Student: Our target is a glycosyl transferase family protein from Pseudomonadota, possibly a single domain of it: MPAALEALQLEDLRQRLDDFDIVHCHGEFAHAALLGARRRRSLTTIHWRVDELDRALFFQGFPDLPVAAISAAQATGIPAVNLAGIVHHGIDRARYAFRAAPDDHVAFVGRMTDQKRPDVAIRVARAAGLPIRLGGTIDVGNPDYFDRCVRPLLSVDATYLGPVDDTRKGELLGGARALLFPIDWPEPFGLVMIEAMACGTPVVAWNRGSVPEIVEDGVTGFIVSSEAEAVAALARIGQLDRAAIRRRFEERFTAERMARDYLALYHRLRAA
The starting design is a 67-residue minibinder: GFFMYVILVKFDDDNDRIKAIFIPFGNEVEEDVDSVDEFVDLFVDLVDALASGFDDDFDFDFDDDDD

Co-folded model of the target and the binder:
Amino acid sequence: MPAALEALQLEDLRQRLDDFDIVHCHGEFAHAALLGARRRRSLTTIHWRVDELDRALFFQGFPDLPVAAISAAQATGIPAVNLAGIVHHGIDRARYAFRAAPDDHVAFVGRMTDQKRPDVAIRVARAAGLPIRLGGTIDVGNPDYFDRCVRPLLSVDATYLGPVDDTRKGELLGGARALLFPIDWPEPFGLVMIEAMACGTPVVAWNRGSVPEIVEDGVTGFIVSSEAEAVAALARIGQLDRAAIRRRFEERFTAERMARDYLALYHRLRAA
Amino acid sequence: GFFMYVILVKFDDDNDRIKAIFIPFGNEVEEDVDSVDEFVDLFVDLVDALASGFDDDFDFDFDDDDD
């Protein structure tokens, strides 16, 4: 029934359009056709990967749709005629407490998918001689991945916690010596990286998608391209200053900064 | 459930004010045109909704993304 509910939401939007100056949409595709001439006074923030055929066809069909990317990496796949701006995500600065002194484990937080590679995180932690705790849901799109690739690696030193709510996520990330982010796909943003930084926790991340614009190599973490490099990075993780990591989060990834960026876009769209 | 989140924005030029409504929840804010103080809460709620929607009942492509 998702399609029926989406149709009802689109009809509600259609009935309200004339009462507002700017329409900022966070959805997939269907609103673009609905907006018609109102596309020029709209903004669509893209939350999905843009490197697939149906996405290219969508942009070709709506060259007058203003779009915000959530990273510069994502923006490279968006046609210049559509791109109105790049706005990184931001979270509430109070959502996760800073933690100066971690426990002994490393962390993985994310869906248990072959794009996020929790299996790589476990292998790296084991090779570094560190326990790992993993939080996240099993991917409904590929449920066999967990059973074939992750479950056999679990041990006394590699603990799967299941899904984690915000409180438990904050405890997991804040207590971690590092977040391991071994992505194998063009990640559009990666909220978990800024969540770790909010705790003061350094990020060891693979050089894909948004990672090079989120992680500052040697400051907020290490950007790596192999398991061997990640193990070497973990050996150096204690050299990074957790208070400095929290300060970079506060400078770059707060909800206040995100709100300022979008308000500026609304003013530009209105003036155009 | 909801499958799209929308911020609707209205400018009140006569009073130098801006109003915004977050759909589907109906949260409404109004503030001076250059201020973000009230808008911050809207964007906190937006990011929380997007993160929750990616993990729950929605079968969109962004359920596979970490946003």
How does it sit on the target?

Tutor: Its first strand runs along a target strand, where the backbones of binder Tyr5, Ile7 and Val9 pair with target His26, His24 and Asp21/Ile22. Beside them, binder Leu8 lies on target Arg16, Phe20 and Val23, and binder Phe11 reaches target Asp21, Tyr266, His267 and Arg270. Helix 1 of the binder sets Val36, Phe39 and Phe43 against target Met258, Ala259, Tyr262 and Leu263. Binder Asp13 and Asp48 form salt bridges with target Arg270 and Arg95. The structures, and whether each change helps or hurts binding, are computed and have not been checked by experiment, so real binding is unknown. We compare each mutant with the template, the best design so far, and only a mutant predicted to beat it takes its place.

Student: Is I7R + F39Y + D48N + D63S predicted to be deleterious to binding of the target?

Tutor: Yes, deleterious, and by a large margin. Ile7, on strand 1, pairs through its backbone with target His24. Arg7 keeps that pairing and adds side-chain hydrogen bonds to target His24, His26 and Tyr266. In helix 1, Tyr39 stays on target Leu263 as Phe39 does, while Asn48 replaces Asp48's salt bridge to target Arg95 with hydrogen bonds. Residue 63, in a loop, touches nothing either way. Perhaps a long, charged side chain suits position 7 poorly despite its new bonds, but four substitutions share this result.

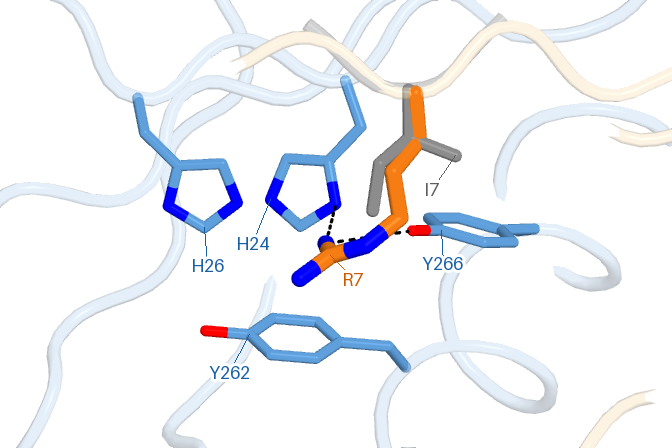
I7R in close-up, with the old side chain gray, the new one orange and target residues His24, His26, Tyr262 and Tyr266 blue. In every panel, a dashed line is a polar contact in that particular model; the text counts only contacts that most of the models share.

Student: Does K10M + F11L + V44I + F60A make this a weaker binder, by prediction?

Tutor: Yes, weaker. On strand 1, Met10 rests on target Phe20 just as Lys10 does. Leu11 keeps Phe11's contacts with target Tyr266, His267 and Arg270 but no longer packs against Asp21. Ile44, in helix 1, holds target Asp92 and adds Ala255, and loop residue Ala60 only grazes Arg111. Leucine lacks the aromatic ring of Phe11, which may matter, though the mutant doesn't isolate it.

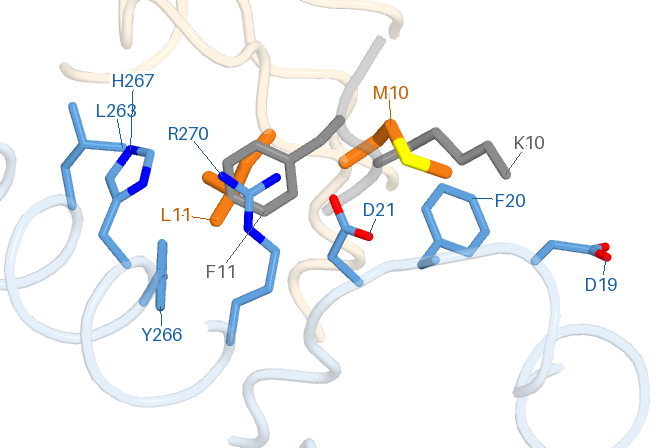
F11L and K10M, with target residues Asp19, Phe20, Asp21, Leu263, Tyr266, His267 and Arg270.

Student: When you have a moment, how is the I7E + I18Q + L50P + D61E mutant predicted to compare with the template in affinity?

Tutor: It falls far short. The model finds no placement it can trust, so the new contacts can't be read. In the template, Ile7 pairs with target His24, Leu50 in helix 1 packs on target His47, Ile18 on strand 2 grazes Leu263, and loop residue Asp61 touches nothing. Proline tends to break helices, so L50P is one plausible reason, but it can't be separated from the others.

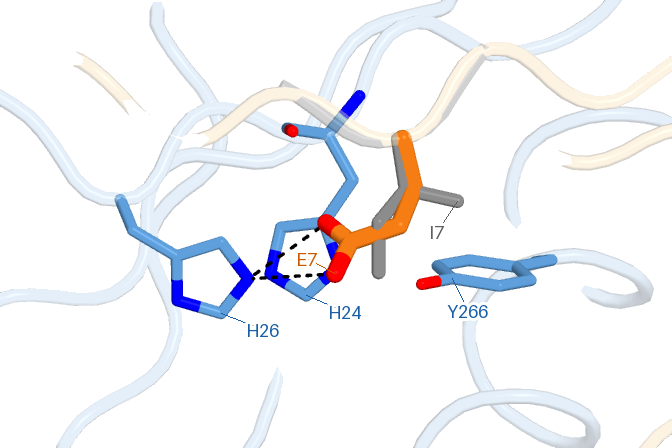
I7E, with target residues His24, His26 and Tyr266.

Student: Is binding predicted to be diminished in the F2M + F11Y + F25G + D67N mutant?

Tutor: No; it is enhanced. Tyr11 keeps the backbone hydrogen bond to target Asp21 and the packing on Asp21 and Arg270, though it gives up Phe11's contacts with Tyr266 and His267. In the first loop, Met2 trades Phe2's packing on target Gln9 for a backbone hydrogen bond to Glu28. Gly25, also in a loop, grazes Gln9, and residue 67 at the chain's end touches nothing. Tyrosine's hydroxyl may suit this polar, charged edge, but the contacts don't show which substitution helps. All four carry forward into the new template.

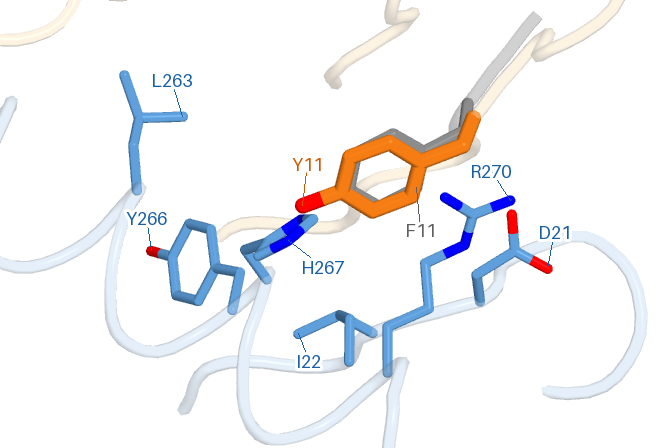
F11Y, with target residues Asp21, Ile22, Leu263, Tyr266, His267 and Arg270.

Student: Does D13S + E30Q + D48A disrupt the predicted association with the target?

Tutor: No, association is essentially unaffected. Three salt bridges vanish: loop residue Asp13 with target Arg270, strand 3 residue Glu30 with target Arg16, and helix 1 residue Asp48 with target Arg95. In partial exchange, binder Asn15 gains a hydrogen bond to Arg270. Glu30 also sits near target Asp12, so removing its charge relieves a repulsion as well as an attraction, which may help explain the balance. The template stays as it is.

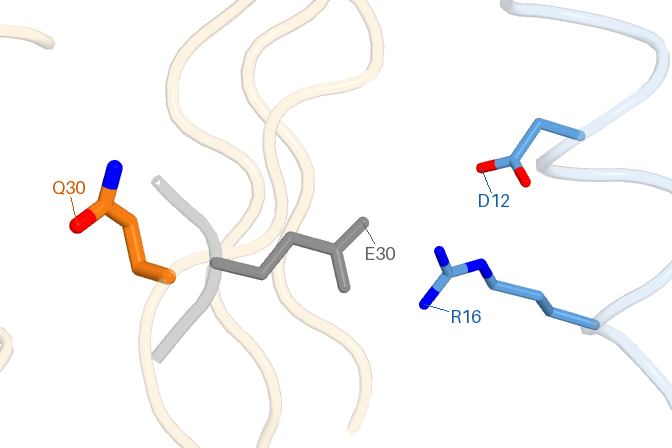
E30Q, with target residues Asp12 and Arg16.

Student: Before I put F3P + M4L + F60E on the order sheet, tell me: is it predicted to hurt binding?

Tutor: Yes, binding suffers. Phe3, in the first loop, packs on target Met1 and Leu5, while Pro3 only grazes Met1, His26 and Gly27. Next to it, Leu4 keeps target His31 but loses Met4's backbone hydrogen bond to Gln9 and its packing on Gln9, Cys25 and Gly27. Loop residue Phe60 covers target Glu28, Phe29, Trp48 and Arg55, and Glu60 reaches none of them. Swapping a large aromatic for a charge is a likely cost, but three changes are mixed here.

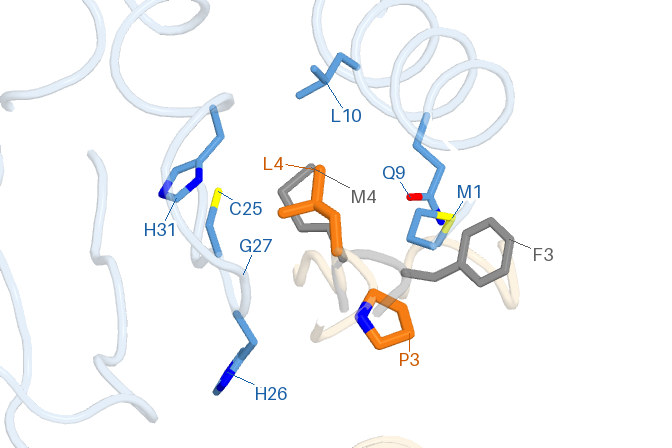
M4L and F3P, with target residues Met1, Gln9, Leu10, Cys25, His26, Gly27 and His31.

Student: Is K10I + Y11L + V44L + F54M predicted to be deleterious to binding?

Tutor: Yes, strongly so. Leu11 keeps the backbone hydrogen bond to target Asp21 and packs on Tyr266, His267 and Arg270, but not on Asp21 as Tyr11 does. Ile10 still rests on target Phe20. In helix 1, Leu44 loses Val44's contact with target Glu256, and Met54 loses Phe54's packing on His26 and His47. Leucine at 11 again appears in a losing mutant, and its missing aromatic ring is a possible reason, though F54M removes a ring too.

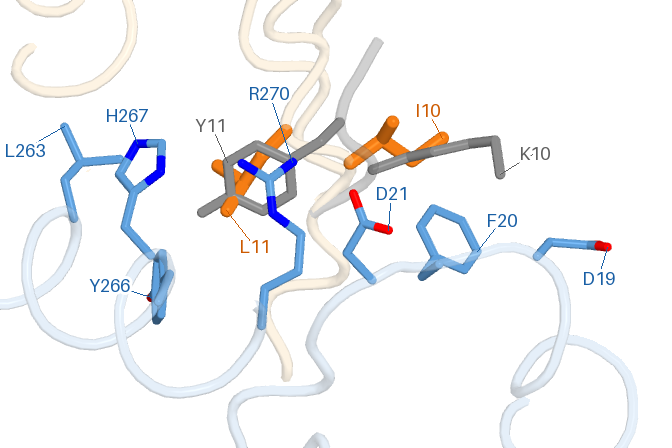
Y11L and K10I, with target residues Asp19, Phe20, Asp21, Leu263, Tyr266, His267 and Arg270.

Student: Does V6A + V9A + V47I make this a weaker binder, by prediction?

Tutor: No, binding is about unchanged. On strand 1, Val6 grazes target Leu13, Val23, His24 and Cys25, and Ala6 still grazes the last two. Ala9 loses Val9's packing on target Tyr266 but keeps the backbone pairing with Asp21 and Ile22. In helix 1, residue 47 moves from target Ala255 to Met258. The strand pairing belongs to the backbone, so it survives smaller side chains, which may be why little changes.

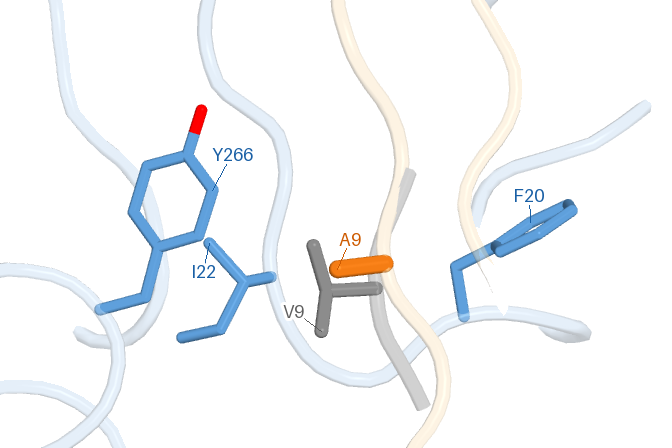
V9A, with target residues Phe20, Ile22 and Tyr266.

Student: How is the F3P + I23L + D66G mutant predicted to compare with the template in affinity?

Tutor: It outperforms the template. Pro3 keeps Phe3's contact with target Met1 and gives up Leu5. On strand 2, Leu23 packs on target Arg16, which Ile23 only grazes. Residue 66, near the chain's end, touches nothing. Elsewhere Met4 gains target Leu10 and Val6 gains Cys25, while Tyr5 loses its packing on His26. Leu23's fuller contact may contribute, but no mutant isolates it. F3P also appears in the losing mutant with M4L and F60E, so its effect alone is unclear. All three substitutions join the template.

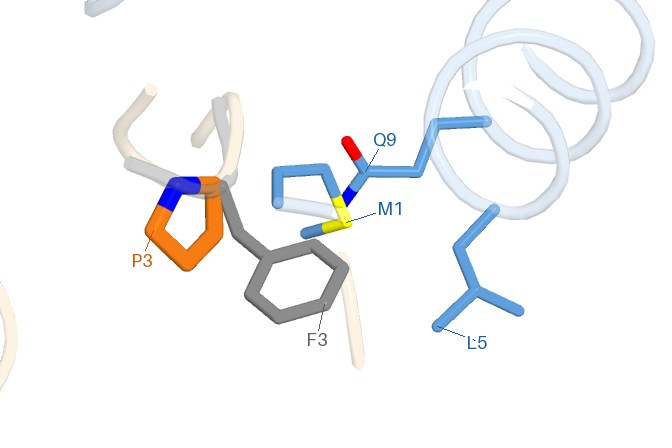
F3P, with target residues Met1, Leu5 and Gln9.

Student: Is binding predicted to be diminished in the K10G + L46S + D48Y mutant?

Tutor: Yes, greatly diminished. Gly10 merely grazes target Phe20 and Asp21, where Lys10 packs on Phe20. In helix 1, Ser46 loses Leu46's packing on target His26. Tyr48 gives up the salt bridge to target Arg95 but packs on Ile91, Arg95 and Leu191 and hydrogen-bonds to Tyr96 and Glu195. D48A sits in a neutral mutant, so the lost bridge seems a weak explanation; the smaller side chains at 10 and 46 are likelier ones.

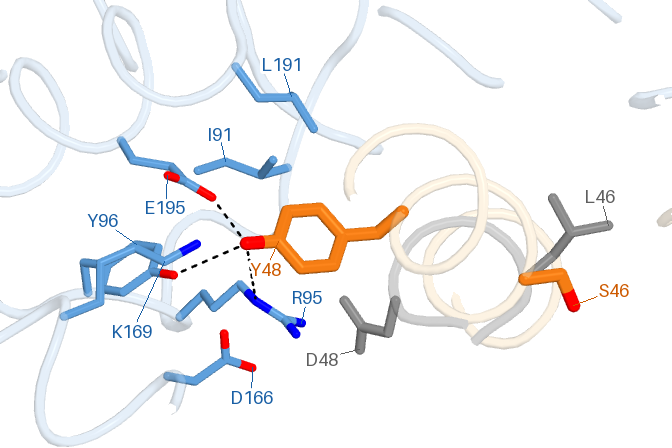
D48Y and L46S, with target residues Ile91, Arg95, Tyr96, Asp166, Lys169, Leu191 and Glu195.

Student: Does G1I + F39I + F43L disrupt the predicted association?

Tutor: Yes, association is disrupted. In helix 1, Phe39 packs on target Leu263, while Ile39 only grazes it and Ala259. Leu43 still holds Phe43's partners, Met258, Ala259 and Tyr262. At the chain's start, Ile1 loses Gly1's backbone pairing with target Met1. The smaller side chains probably fill this helix face less well, though the lost pairing could count too.

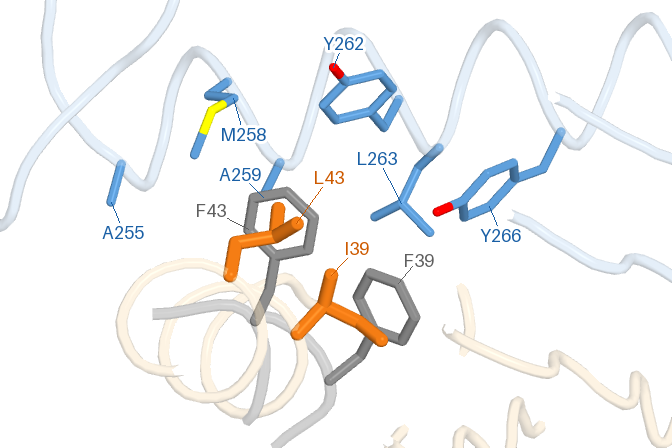
F43L and F39I, with target residues Ala255, Met258, Ala259, Tyr262, Leu263 and Tyr266.

Student: Before V6Y + K10W + I21E + D63I goes on the order sheet: is it predicted to hurt binding?

Tutor: Yes, binding suffers. Yet Tyr6 keeps target Leu13 and Cys25, adds Val23, and its side chain hydrogen-bonds to the backbone of Leu13. Trp10 keeps Phe20 and gains Asp19. Glu21, on strand 2, swaps packing on target Phe20 for a salt bridge with Arg16, and loop residue Ile63 newly packs on Glu28, Phe29, Trp48 and Arg55. Elsewhere Leu23 loses Arg16 and Phe43 loses Met258. With so many gains, the contacts don't really explain the result.

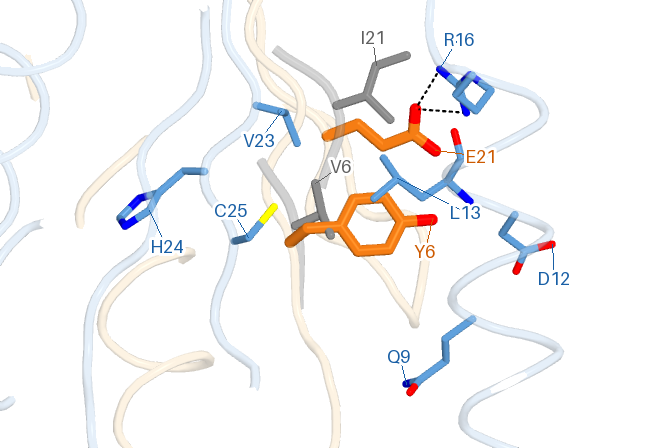
V6Y and I21E, with target residues Gln9, Asp12, Leu13, Arg16, Val23, His24 and Cys25.

Student: Is I7L + V9F + N67W predicted to be deleterious?

Tutor: Yes, deleterious. Leu7 and Phe9 both keep their backbone pairing, and Phe9 adds target Ile22 and Leu263 to Val9's contact with Tyr266. Trp67 touches nothing. In helix 1, however, Val36 loses target Leu263, and Val44 and Val47 lose Ala255. The bulkier Phe9 may unsettle the helix, but that is only an inference.

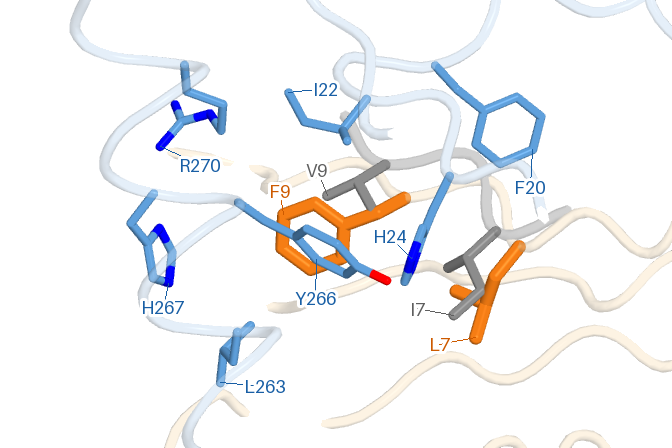
V9F and I7L, with target residues Phe20, Ile22, His24, Leu263, Tyr266, His267 and Arg270.

Student: Does L8V + I21V + A51W make this a weaker binder, by prediction?

Tutor: Yes, far weaker. On strand 1, Val8 keeps target Phe20 and Val23 but loses Leu8's contact with Arg16. Val21 stays on Phe20. Trp51, in helix 1, packs on target His47, His89, Leu191 and Met258 and hydrogen-bonds to the backbone of Gly90, where Ala51 only grazes Arg95 and Leu191. The shorter Val8 is the one visible loss, too little to account for so large a drop.

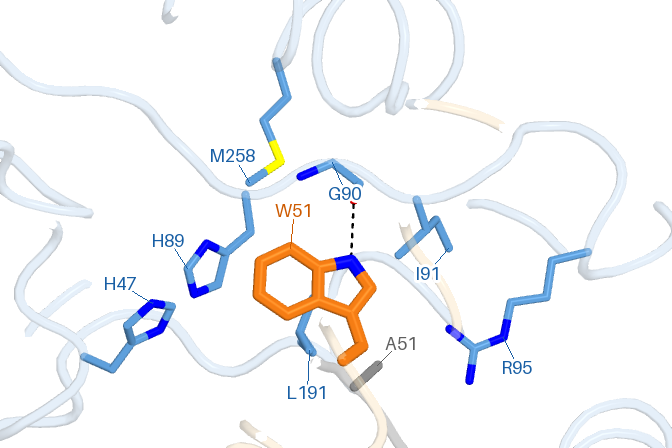
A51W, with target residues His47, His89, Gly90, Ile91, Arg95, Leu191 and Met258.

Student: And how is the P3G + I7K + F62E mutant predicted to compare with the template?

Tutor: It falls far short. Lys7 keeps the backbone pairing with target His24. Gly3 only grazes target Met1, Gln9, His26 and Gly27, where Pro3 packs on Met1, and loop residue 62 touches nothing before or after. Elsewhere, Met2 loses Glu28 and Val47 loses Ala255. Arg, Glu and now Lys at position 7 all sit in heavily losing mutants, which suggests that a charge is unwelcome there.

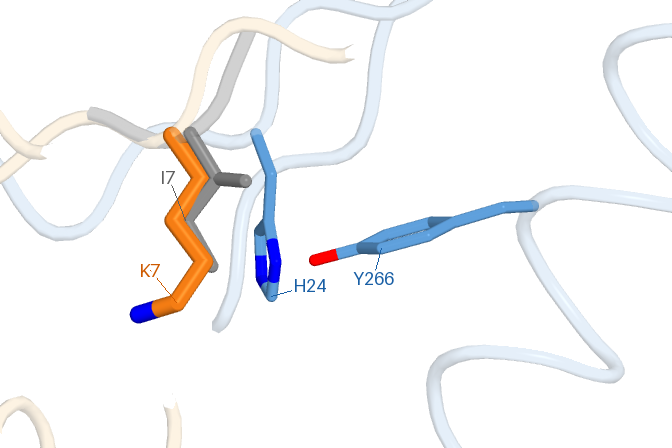
I7K, with target residues His24 and Tyr266.

Student: So which design finishes as the best?

Tutor: The F3P + I23L + D66G mutant, which also carries F2M, F11Y, F25G and D67N. It is predicted to bind far more strongly than the starting design. Its sequence is: GMPMYVILVKYDDDNDRIKAIFLPGGNEVEEDVDSVDEFVDLFVDLVDALASGFDDDFDFDFDDDGN

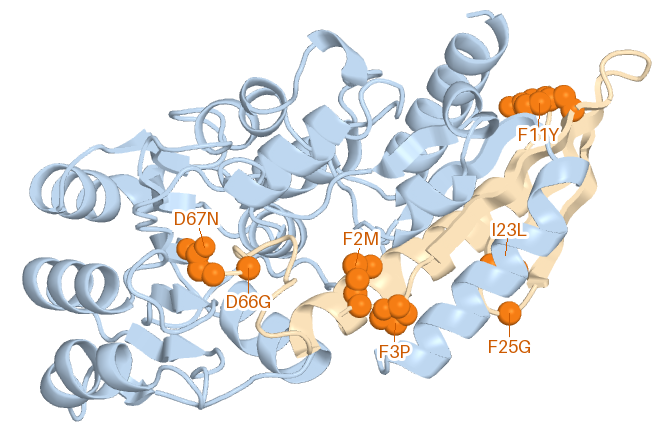
The whole final complex, with the target pale blue, the binder pale orange and the side chains that differ from the start as orange spheres.

Student: What does this target want from a binder, then?

Tutor: The predictions favor a strand whose backbone pairs with target residues 21 to 26, carried by binder Tyr5, Ile7 and Val9. Position 7 favors uncharged isoleucine: three charged replacements sit in large losses, and leucine sits in a smaller one. At 11, an aromatic is favored, with tyrosine in a winning mutant and leucine in two losing ones. Position 10 is best left as lysine, since Met, Ile, Gly and Trp all appear in losing mutants. Leu8 and Ile21, near target Phe20, are also safer kept.

On helix 1, the predictions favor large nonpolar side chains: Phe39 and Phe43 against target Met258 to Leu263, and Leu46 on His26. Avoid shrinking them, and avoid proline at 50. Positions 6 and 9 seem to tolerate alanine, while larger aromatics there appear in losing mutants. The salt bridges from Asp13, Glu30 and Asp48 look dispensable, as losing all three together changes little. More contacts don't guarantee a better prediction, as A51W shows. Most of these lessons come from substitutions made together, so treat them as leanings, not rules.